The target is the helix-turn-helix domain-containing protein from Bacillales that resembles InsJ of insertion element IS150.

Target sequence: MGRKQTYSVEIKLQAVELYLSGEMGRYRRVAGKFNVDASQIVRWVRAYKQEGIDGLKEKRGLVGRKPKNPSDQEKIKRLEAEVAYLKKLLEAEKER

Starting nanobody (VHH), numbered sequentially along the chain: QVQLVESGGGLVQPGGSLRLSCAASGFTSIIDYMGWYRQAPGKQRELVARFTLLGTTTYADSVKGRFTISGDNAKNTVYLQMNSLKPEDTAVYYCNARADDDDDPDAYYLYWGQGTQVTVSS

Here is the predicted structure of the unmutated complex.
Amino acid sequence: MGRKQTYSVEIKLQAVELYLSGEMGRYRRVAGKFNVDASQIVRWVRAYKQEGIDGLKEKRGLVGRKPKNPSDQEKIKRLEAEVAYLKKLLEAEKER
Amino acid sequence: QVQLVESGGGLVQPGGSLRLSCAASGFTSIIDYMGWYRQAPGKQRELVARFTLLGTTTYADSVKGRFTISGDNAKNTVYLQMNSLKPEDTAVYYCNARADDDDDPDAYYLYWGQGTQVTVSS
Repeated sequence: MGRKQTYSVEIKLQAVELYLSGEMGRYRRVAGKFNVDASQIVRWVRAYKQEGIDGLKEKRGLVGRKPKNPSDQEKIKRLEAEVAYLKKLLEAEKER
Repeated sequence: QVQLVESGGGLVQPGGSLRLSCAASGFTSIIDYMGWYRQAPGKQRELVARFTLLGTTTYADSVKGRFTISGDNAKNTVYLQMNSLKPEDTAVYYCNARADDDDDPDAYYLYWGQGTQVTVSS
């Protein structure tokens, strides 16, 4: 029976941001900074690229909401994700 | 066929402005970042500015406050607004992008444009 690890959205965002910045280069170097397997960084980055911040949230209990106006709801969802990301990045910088 | 095509270079007087554009085409992977490097004769290529998928920007100290990088994800295009240009900004400016290798998760590709000449002189 294998052990599972969970990580906060903030840690995942920090790892994704560090990868995307290009400062550390490849996944393995980012993985070393966060003391995780490189495959975990790959999964977080891919999830972010596919779904934004929602891809980094815990999936258990997640239920897709049907938008009343799909185009407007998609725009609202993207704006909310961007705001949440920026707030989390700011809070992570303050708590270092 | 991945391509990065720069435009907007030219000759300008000190204190002037230029706007560089770089259009990316042919990418099948999401681009991690796009940016600009420059190389003056006899010098090494140096980072000028970078714009990430997350919207994070990085600037060389020598251009902070004068240059602004921005992106248009709908067009896969990055822009460099260069204000208050100085003779030391004279260089070939290269667009650059990074995207992951779809076949090897531990690899990435760095892509470079052909470069556009910026000359700042009276």

Every structure and binding outcome described here is computed, not measured.

## Candidate 1

When R98F is modeled, the complex with the target is destabilized. The substitution trades a positive charge in CDR3 for an aromatic ring. Neither version of the binder docks reliably, so contacts cannot explain the difference.

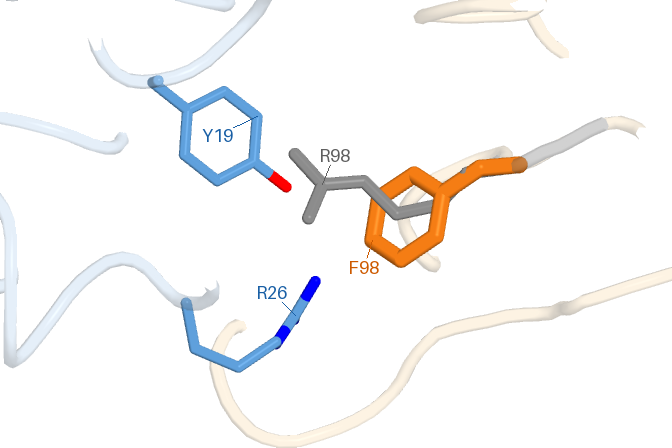
R98F near target Tyr19 and Arg26, with the old side chain gray, the new one orange and target residues blue. Each close-up shows one of several predicted models, with close polar atoms joined by dashes; the discussion ignores those that don't recur across predictions.

## Candidate 2

Our model estimates that R50N diminishes binding. A long, charged CDR2 side chain becomes short and neutral, but the binding mode remains undefined and the cause unclear. The starting design stays the parent sequence.

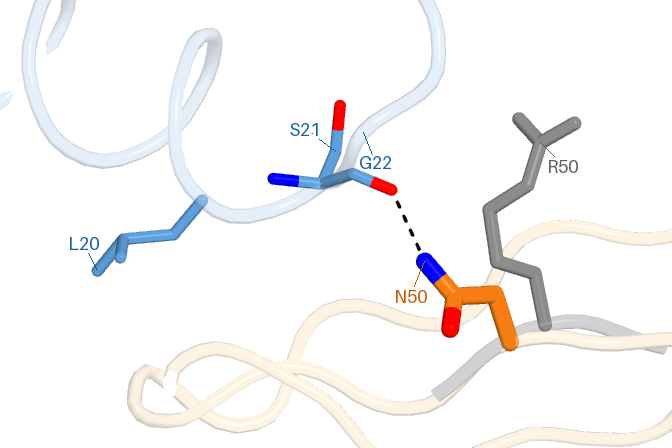
R50N with target Leu20, Ser21 and Gly22.

## Candidate 3

According to the prediction, I30R/D32Y/P105A makes the binder worse at holding the target. CDR1 becomes bulkier and more positive, and CDR3 loses a rigid proline. There is still no dependable placement to interpret, and all three substitutions are dropped.

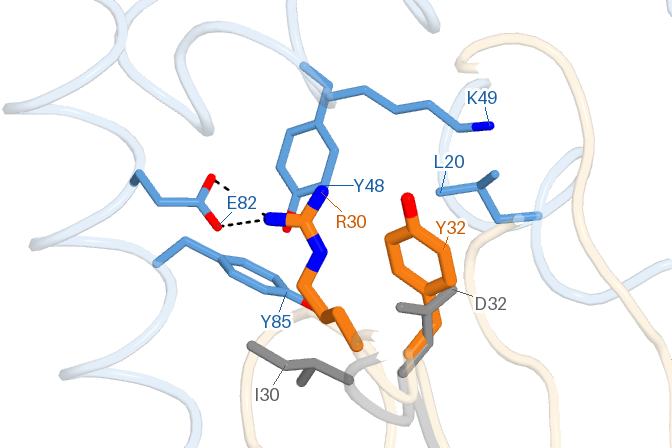
I30R and D32Y with target Leu20, Tyr48, Lys49, Glu82 and Tyr85.

## Candidate 4

The Y108D variant is predicted to engage the target more strongly than the parent sequence does, and it is carried forward. The binder now settles into a defined orientation. Its new CDR3 residue, Asp108, makes no consistent contact with the target, so any benefit is probably indirect, perhaps through loop shape or overall charge.

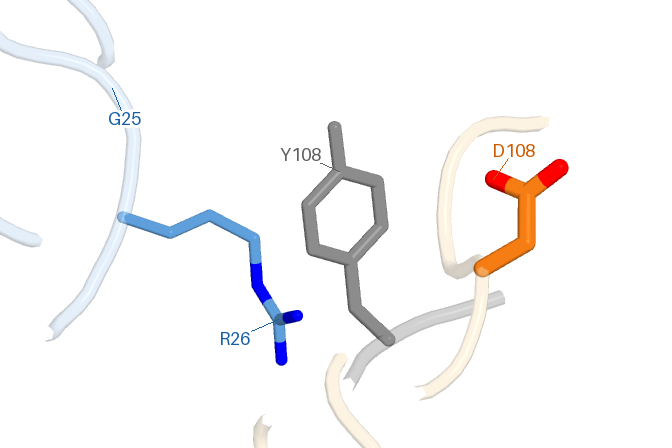
Y108D with target Gly25 and Arg26.

## Candidate 5

When I30V/D32N/T56I is modeled, the complex is stabilized, and this candidate becomes the parent sequence. In CDR1, Ile30 rests against target Lys49, whereas the shorter Val30 only grazes it. Binder Asp32 forms a salt bridge to Lys49 and a hydrogen bond to target Tyr19. Neutral Asn32 gives up both but hydrogen-bonds to Lys49 and keeps the contact with target Leu20. In CDR2, Ile56 lies against target Glu17, which Thr56 does not steadily reach.

The binder also shifts: its Tyr33 moves from target Gly22 to Ser21, its Arg50 settles against target Ser21 and Glu23, and its Arg98 leaves Tyr19. Broader CDR2 contact may offset the lost salt bridge, although no substitution can be credited individually.

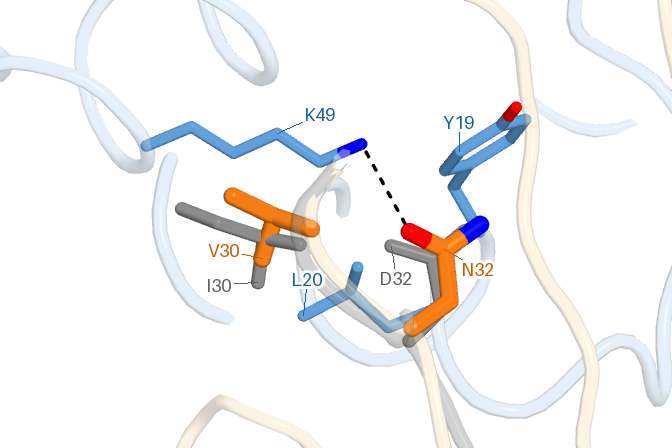
I30V and D32N with target Tyr19, Leu20 and Lys49.

## Candidate 6

Our model estimates that Y33W/T52N/D100Y greatly diminishes binding. In the parent sequence, Tyr33 leans on target Ser21, and Thr52 hydrogen-bonds to target Glu17 while fitting against Leu20 and Ser21. Binder Asp100 hydrogen-bonds to target Tyr19 and pairs with Lys49. The variant has no reliable placement. Tyrosine cannot replace that salt bridge, and the other new side chains may fit poorly against the target helix, but these effects are not separable.

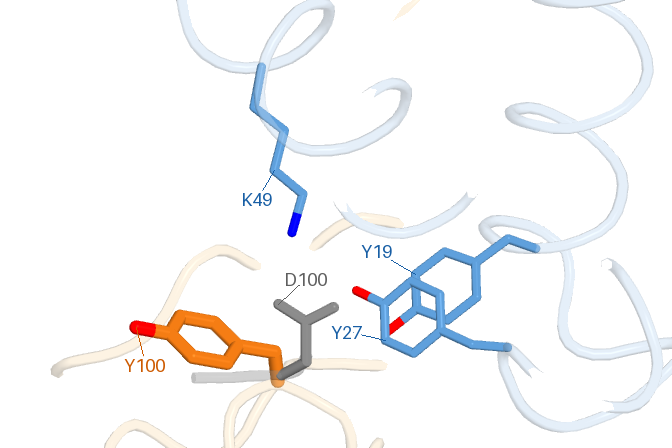
D100Y, laid onto the parent's pose, with target Tyr19, Tyr27 and Lys49.

## Candidate 7

According to the prediction, R50H/D102W/P105K makes the binder much worse at holding the target. The parent's Arg50 forms a salt bridge with target Glu23, its Asp102 backbone hydrogen-bonds to target Arg46, and its Pro105 sits against target Tyr27. After substitution, the defined orientation is lost. Histidine is shorter than arginine and mostly neutral, so it is unlikely to sustain the salt bridge. The changes also make an acidic CDR3 less negative beside basic target residues, which may contribute.

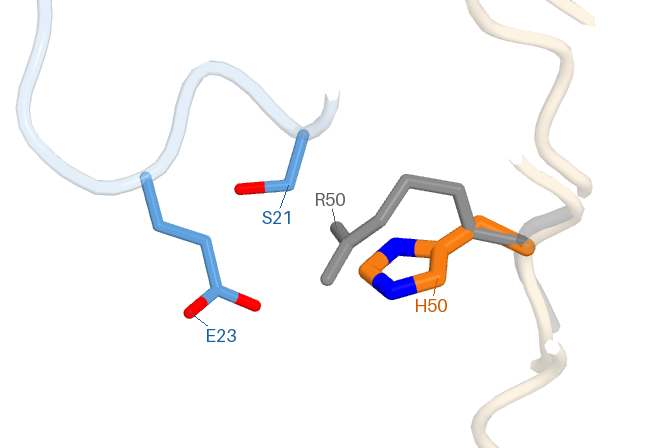
R50H, laid onto the parent's pose, with target Ser21 and Glu23.

## Candidate 8

The N32D/I56T/D108Y variant is predicted to engage the target less strongly than the parent sequence does. It restores the starting sequence except for Val30 and, like that sequence, fails to dock convincingly. The reversions remove Asn32, which contacts target Leu20 and Lys49, and Ile56, which contacts target Glu17, along with Asp108. Val30 alone therefore seems insufficient to account for the earlier gains.

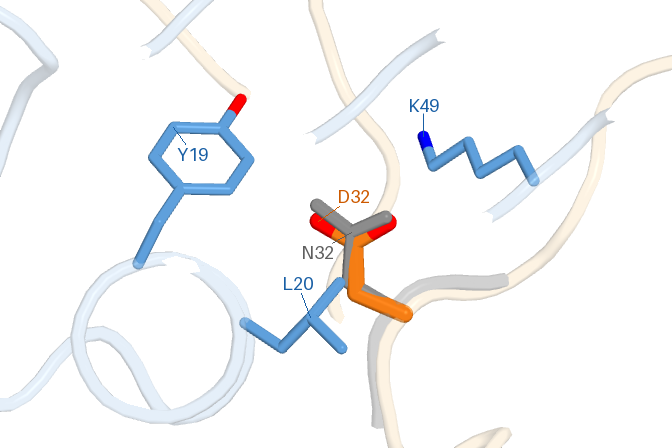
N32D, laid onto the parent's pose, with target Tyr19, Leu20 and Lys49.

## Candidate 9

When L54M is modeled, the complex is stabilized, and the substitution is retained. Binder Leu54 in CDR2 occupies a largely hydrophobic patch formed by target Leu13, Val16, Glu17, Leu20, Tyr48 and Leu86. Met54 keeps these contacts except for Leu20 and Leu86. As the binder shifts, the backbones of its Pro105 and Ala107 hydrogen-bond to target Arg26, and its Asp108 comes to rest against the same arginine. Flexible, unbranched methionine may fill the patch while allowing CDR3 to approach this target loop.

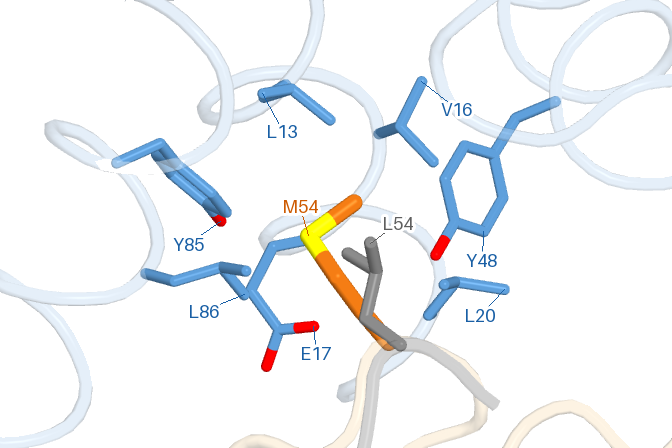
L54M with target Leu13, Val16, Glu17, Leu20, Tyr48, Tyr85 and Leu86.

## Candidate 10

Our model estimates that D108Y leaves binding essentially unchanged, so the parent keeps Asp108. Tyr108 only brushes target Arg26, and the backbone hydrogen bonds from binder residues 105 and 107 disappear. In the shifted complex, however, binder Asp106 pairs with target Arg28, Arg98 hydrogen-bonds to the backbone of target Gly25, and Asp100 lies against target Tyr19. These contacts plausibly compensate, suggesting that the value of Asp108 depends on the surrounding sequence.

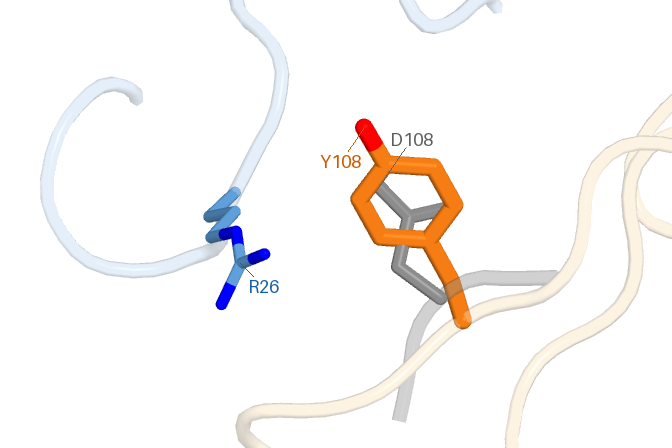
D108Y with target Arg26.

## Candidate 11

According to the prediction, M54A/I56T/D108Y makes the binder far worse at holding the target. Of the target residues reached by Met54, Ala54 retains only Tyr48. Thr56 makes only marginal contact with target Glu17, and Tyr108 lacks Asp108's contact with target Arg26. The binder moves, separating its Thr52 from Glu17 and loosening its Arg50 against target Glu23, while CDR3 gains contacts at target Tyr19 and Gly25. Because D108Y alone is tolerated, the smaller CDR2 side chains are the likelier cause, particularly alanine, which leaves the hydrophobic patch mostly uncovered.

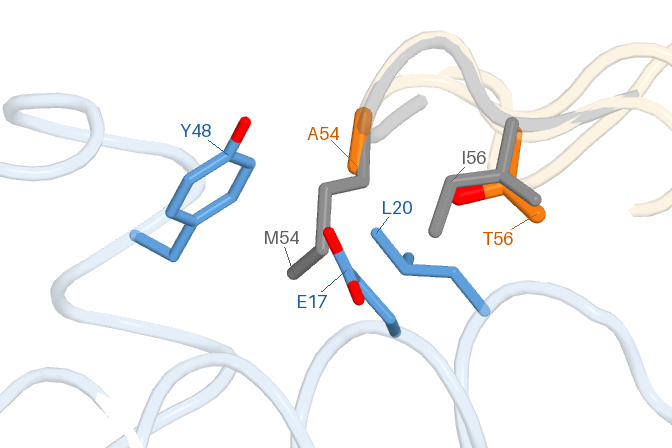
M54A and I56T with target Glu17, Leu20 and Tyr48.

## Candidate 12

The T52I/R98T/D106S variant is predicted to engage the target much less strongly than the parent sequence does, and it has no well-defined binding mode. In the parent, Arg98 and Asp106 only skim target Gly22 and Arg26, respectively, whereas Thr52 fits closely against target Glu17, Leu20 and Ser21. Isoleucine is larger and lacks the hydroxyl that can hydrogen-bond to Glu17. This makes T52I a plausible cause, though the CDR3 substitutions may also matter.

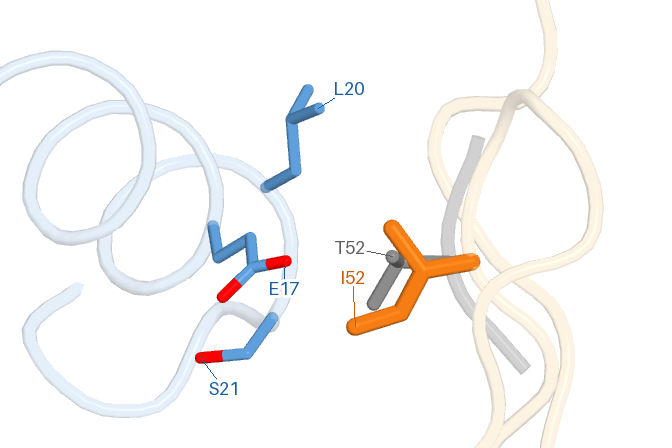
T52I with target Glu17, Leu20 and Ser21.

## Candidate 13

When N32T is modeled, the complex is strongly destabilized. Thr32 stays against target Leu20 and hydrogen-bonds to its backbone, but Asn32's hydrogen bond to target Lys49 is gone. The binder reorients, losing the contact of its Leu53 with target Tyr48 and those of its Ala107 and Asp108 with target Arg26. New contacts, including a salt bridge from binder Asp102 to Lys49, apparently do not compensate. Threonine's shorter, branched side chain may be unable to span Leu20 and Lys49 as asparagine does.

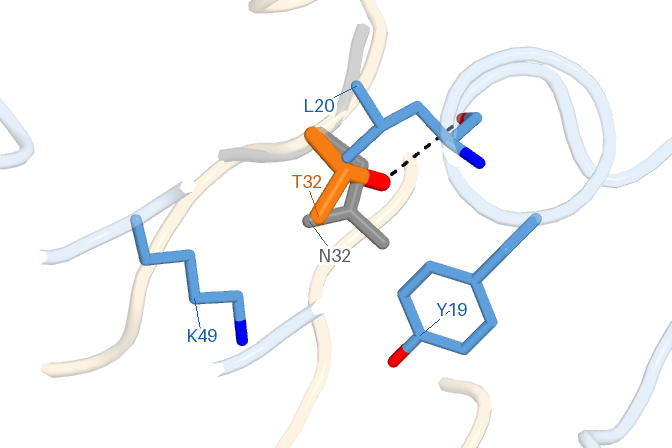
N32T with target Tyr19, Leu20 and Lys49.

## Candidate 14

Our model estimates that Y59R does not appreciably change binding, and it is not adopted. Tyr59 in CDR2 has only glancing contact with target Glu93 and Arg96, and Arg59 finds no regular partner. The position appears peripheral to the interface.

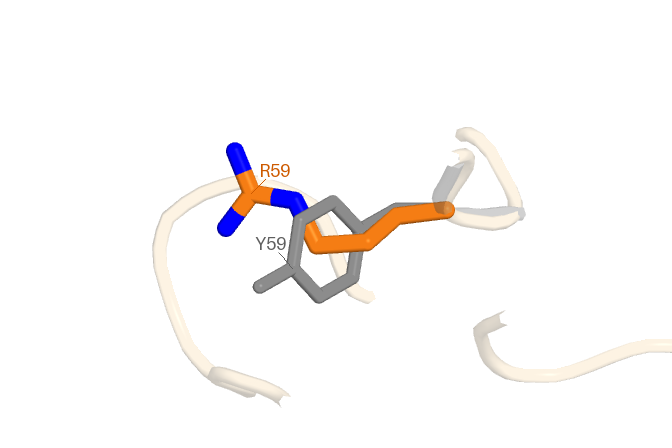
Y59R, with no target residue close enough to be drawn.

## Candidate 15

According to the prediction, V30L/Y59S/A107V makes the binder better at holding the target, and all three substitutions are kept. Leu30 rests against target Lys49, which Val30 scarcely reaches, as expected if a longer aliphatic side chain can meet the lysine's hydrocarbon stem. Ser59 loses the faint contacts of Tyr59, and Val107 only brushes target Arg26, without Ala107's backbone hydrogen bond. In the adjusted orientation, binder Asp100 lies against target Tyr19, while binder Asp102 releases target Arg46. Leu30 offers the most direct explanation, but it is not tested alone.

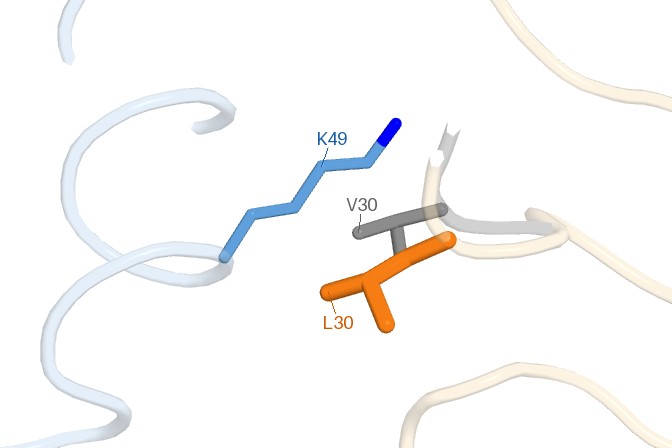
V30L with target Lys49.

## Candidate 16

The L53F/M54A/R98W variant is predicted to engage the target far less strongly than the parent sequence does. In the parent, Leu53 sits against target Leu20 and Lys49, Met54 covers the hydrophobic patch, again including Leu20, and Arg98 has no persistent contact. The variant cannot be placed with confidence. Alanine at position 54 again accompanies a large loss, consistent with an underfilled patch, although either new aromatic residue could also disturb the fit.

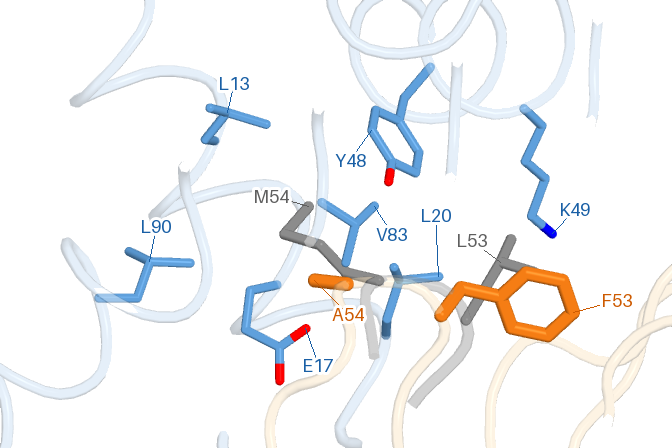
L53F and M54A, laid onto the parent's pose, with target Leu13, Glu17, Leu20, Tyr48, Lys49, Val83 and Leu90.

## Overall design and target preferences

The best design is candidate 15, which carries I30L/D32N/L54M/T56I/Y59S/A107V/Y108D relative to the start. It is predicted to bind far better than the starting nanobody, with moderate confidence in the modeled interface.

Final sequence: QVQLVESGGGLVQPGGSLRLSCAASGFTSLINYMGWYRQAPGKQRELVARFTLMGITTSADSVKGRFTISGDNAKNTVYLQMNSLKPEDTAVYYCNARADDDDDPDVDYLYWGQGTQVTVSS

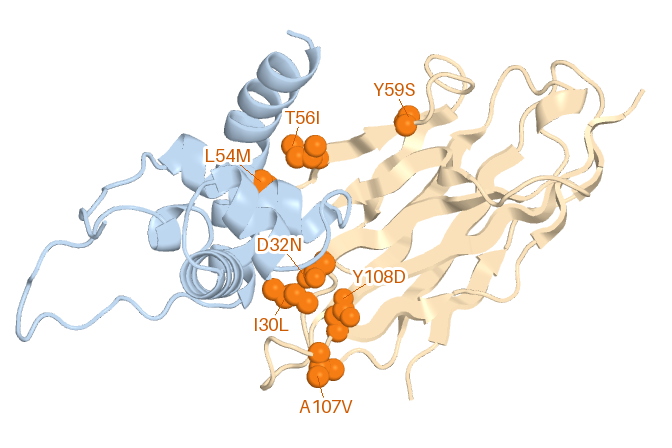
The final complex, with the target pale blue, the binder pale orange and side chains that differ from the start shown as orange spheres.

The predictions favor a binder whose CDR2 covers the helical surface around target Leu13, Val16, Glu17, Leu20 and Tyr48. Position 54 prefers a long, flexible hydrophobic side chain, with methionine ahead of leucine. It is supported by aliphatic Leu53 and Ile56 and by the small, polar Thr52, which hydrogen-bonds to target Glu17. Binder Arg50 supplies a positive charge for target Glu23 and joins binder Tyr33 against target Ser21. In CDR1, the predictions favor Asn32 spanning target Leu20 and Lys49, with Leu30 beside that lysine.

CDR3 complements the target's basic residues. Binder Asp100 forms salt bridges with target Arg26 and Lys49 and hydrogen-bonds to Tyr19. Binder Pro105 lies against target Val42 and offers its backbone to Arg26, which also pairs with binder Asp108. Position 108 can nevertheless accept tyrosine in at least one background, and position 59 appears permissive.

The clearest substitution to avoid is N32T. Replacing Arg50 or Arg98 is also disfavored in every candidate that does so, although contacts do not explain the preference for Arg98. On evidence from combined substitutions only, the predictions further argue against shrinking Met54 to alanine, replacing Thr52 or removing the negative charge at position 100.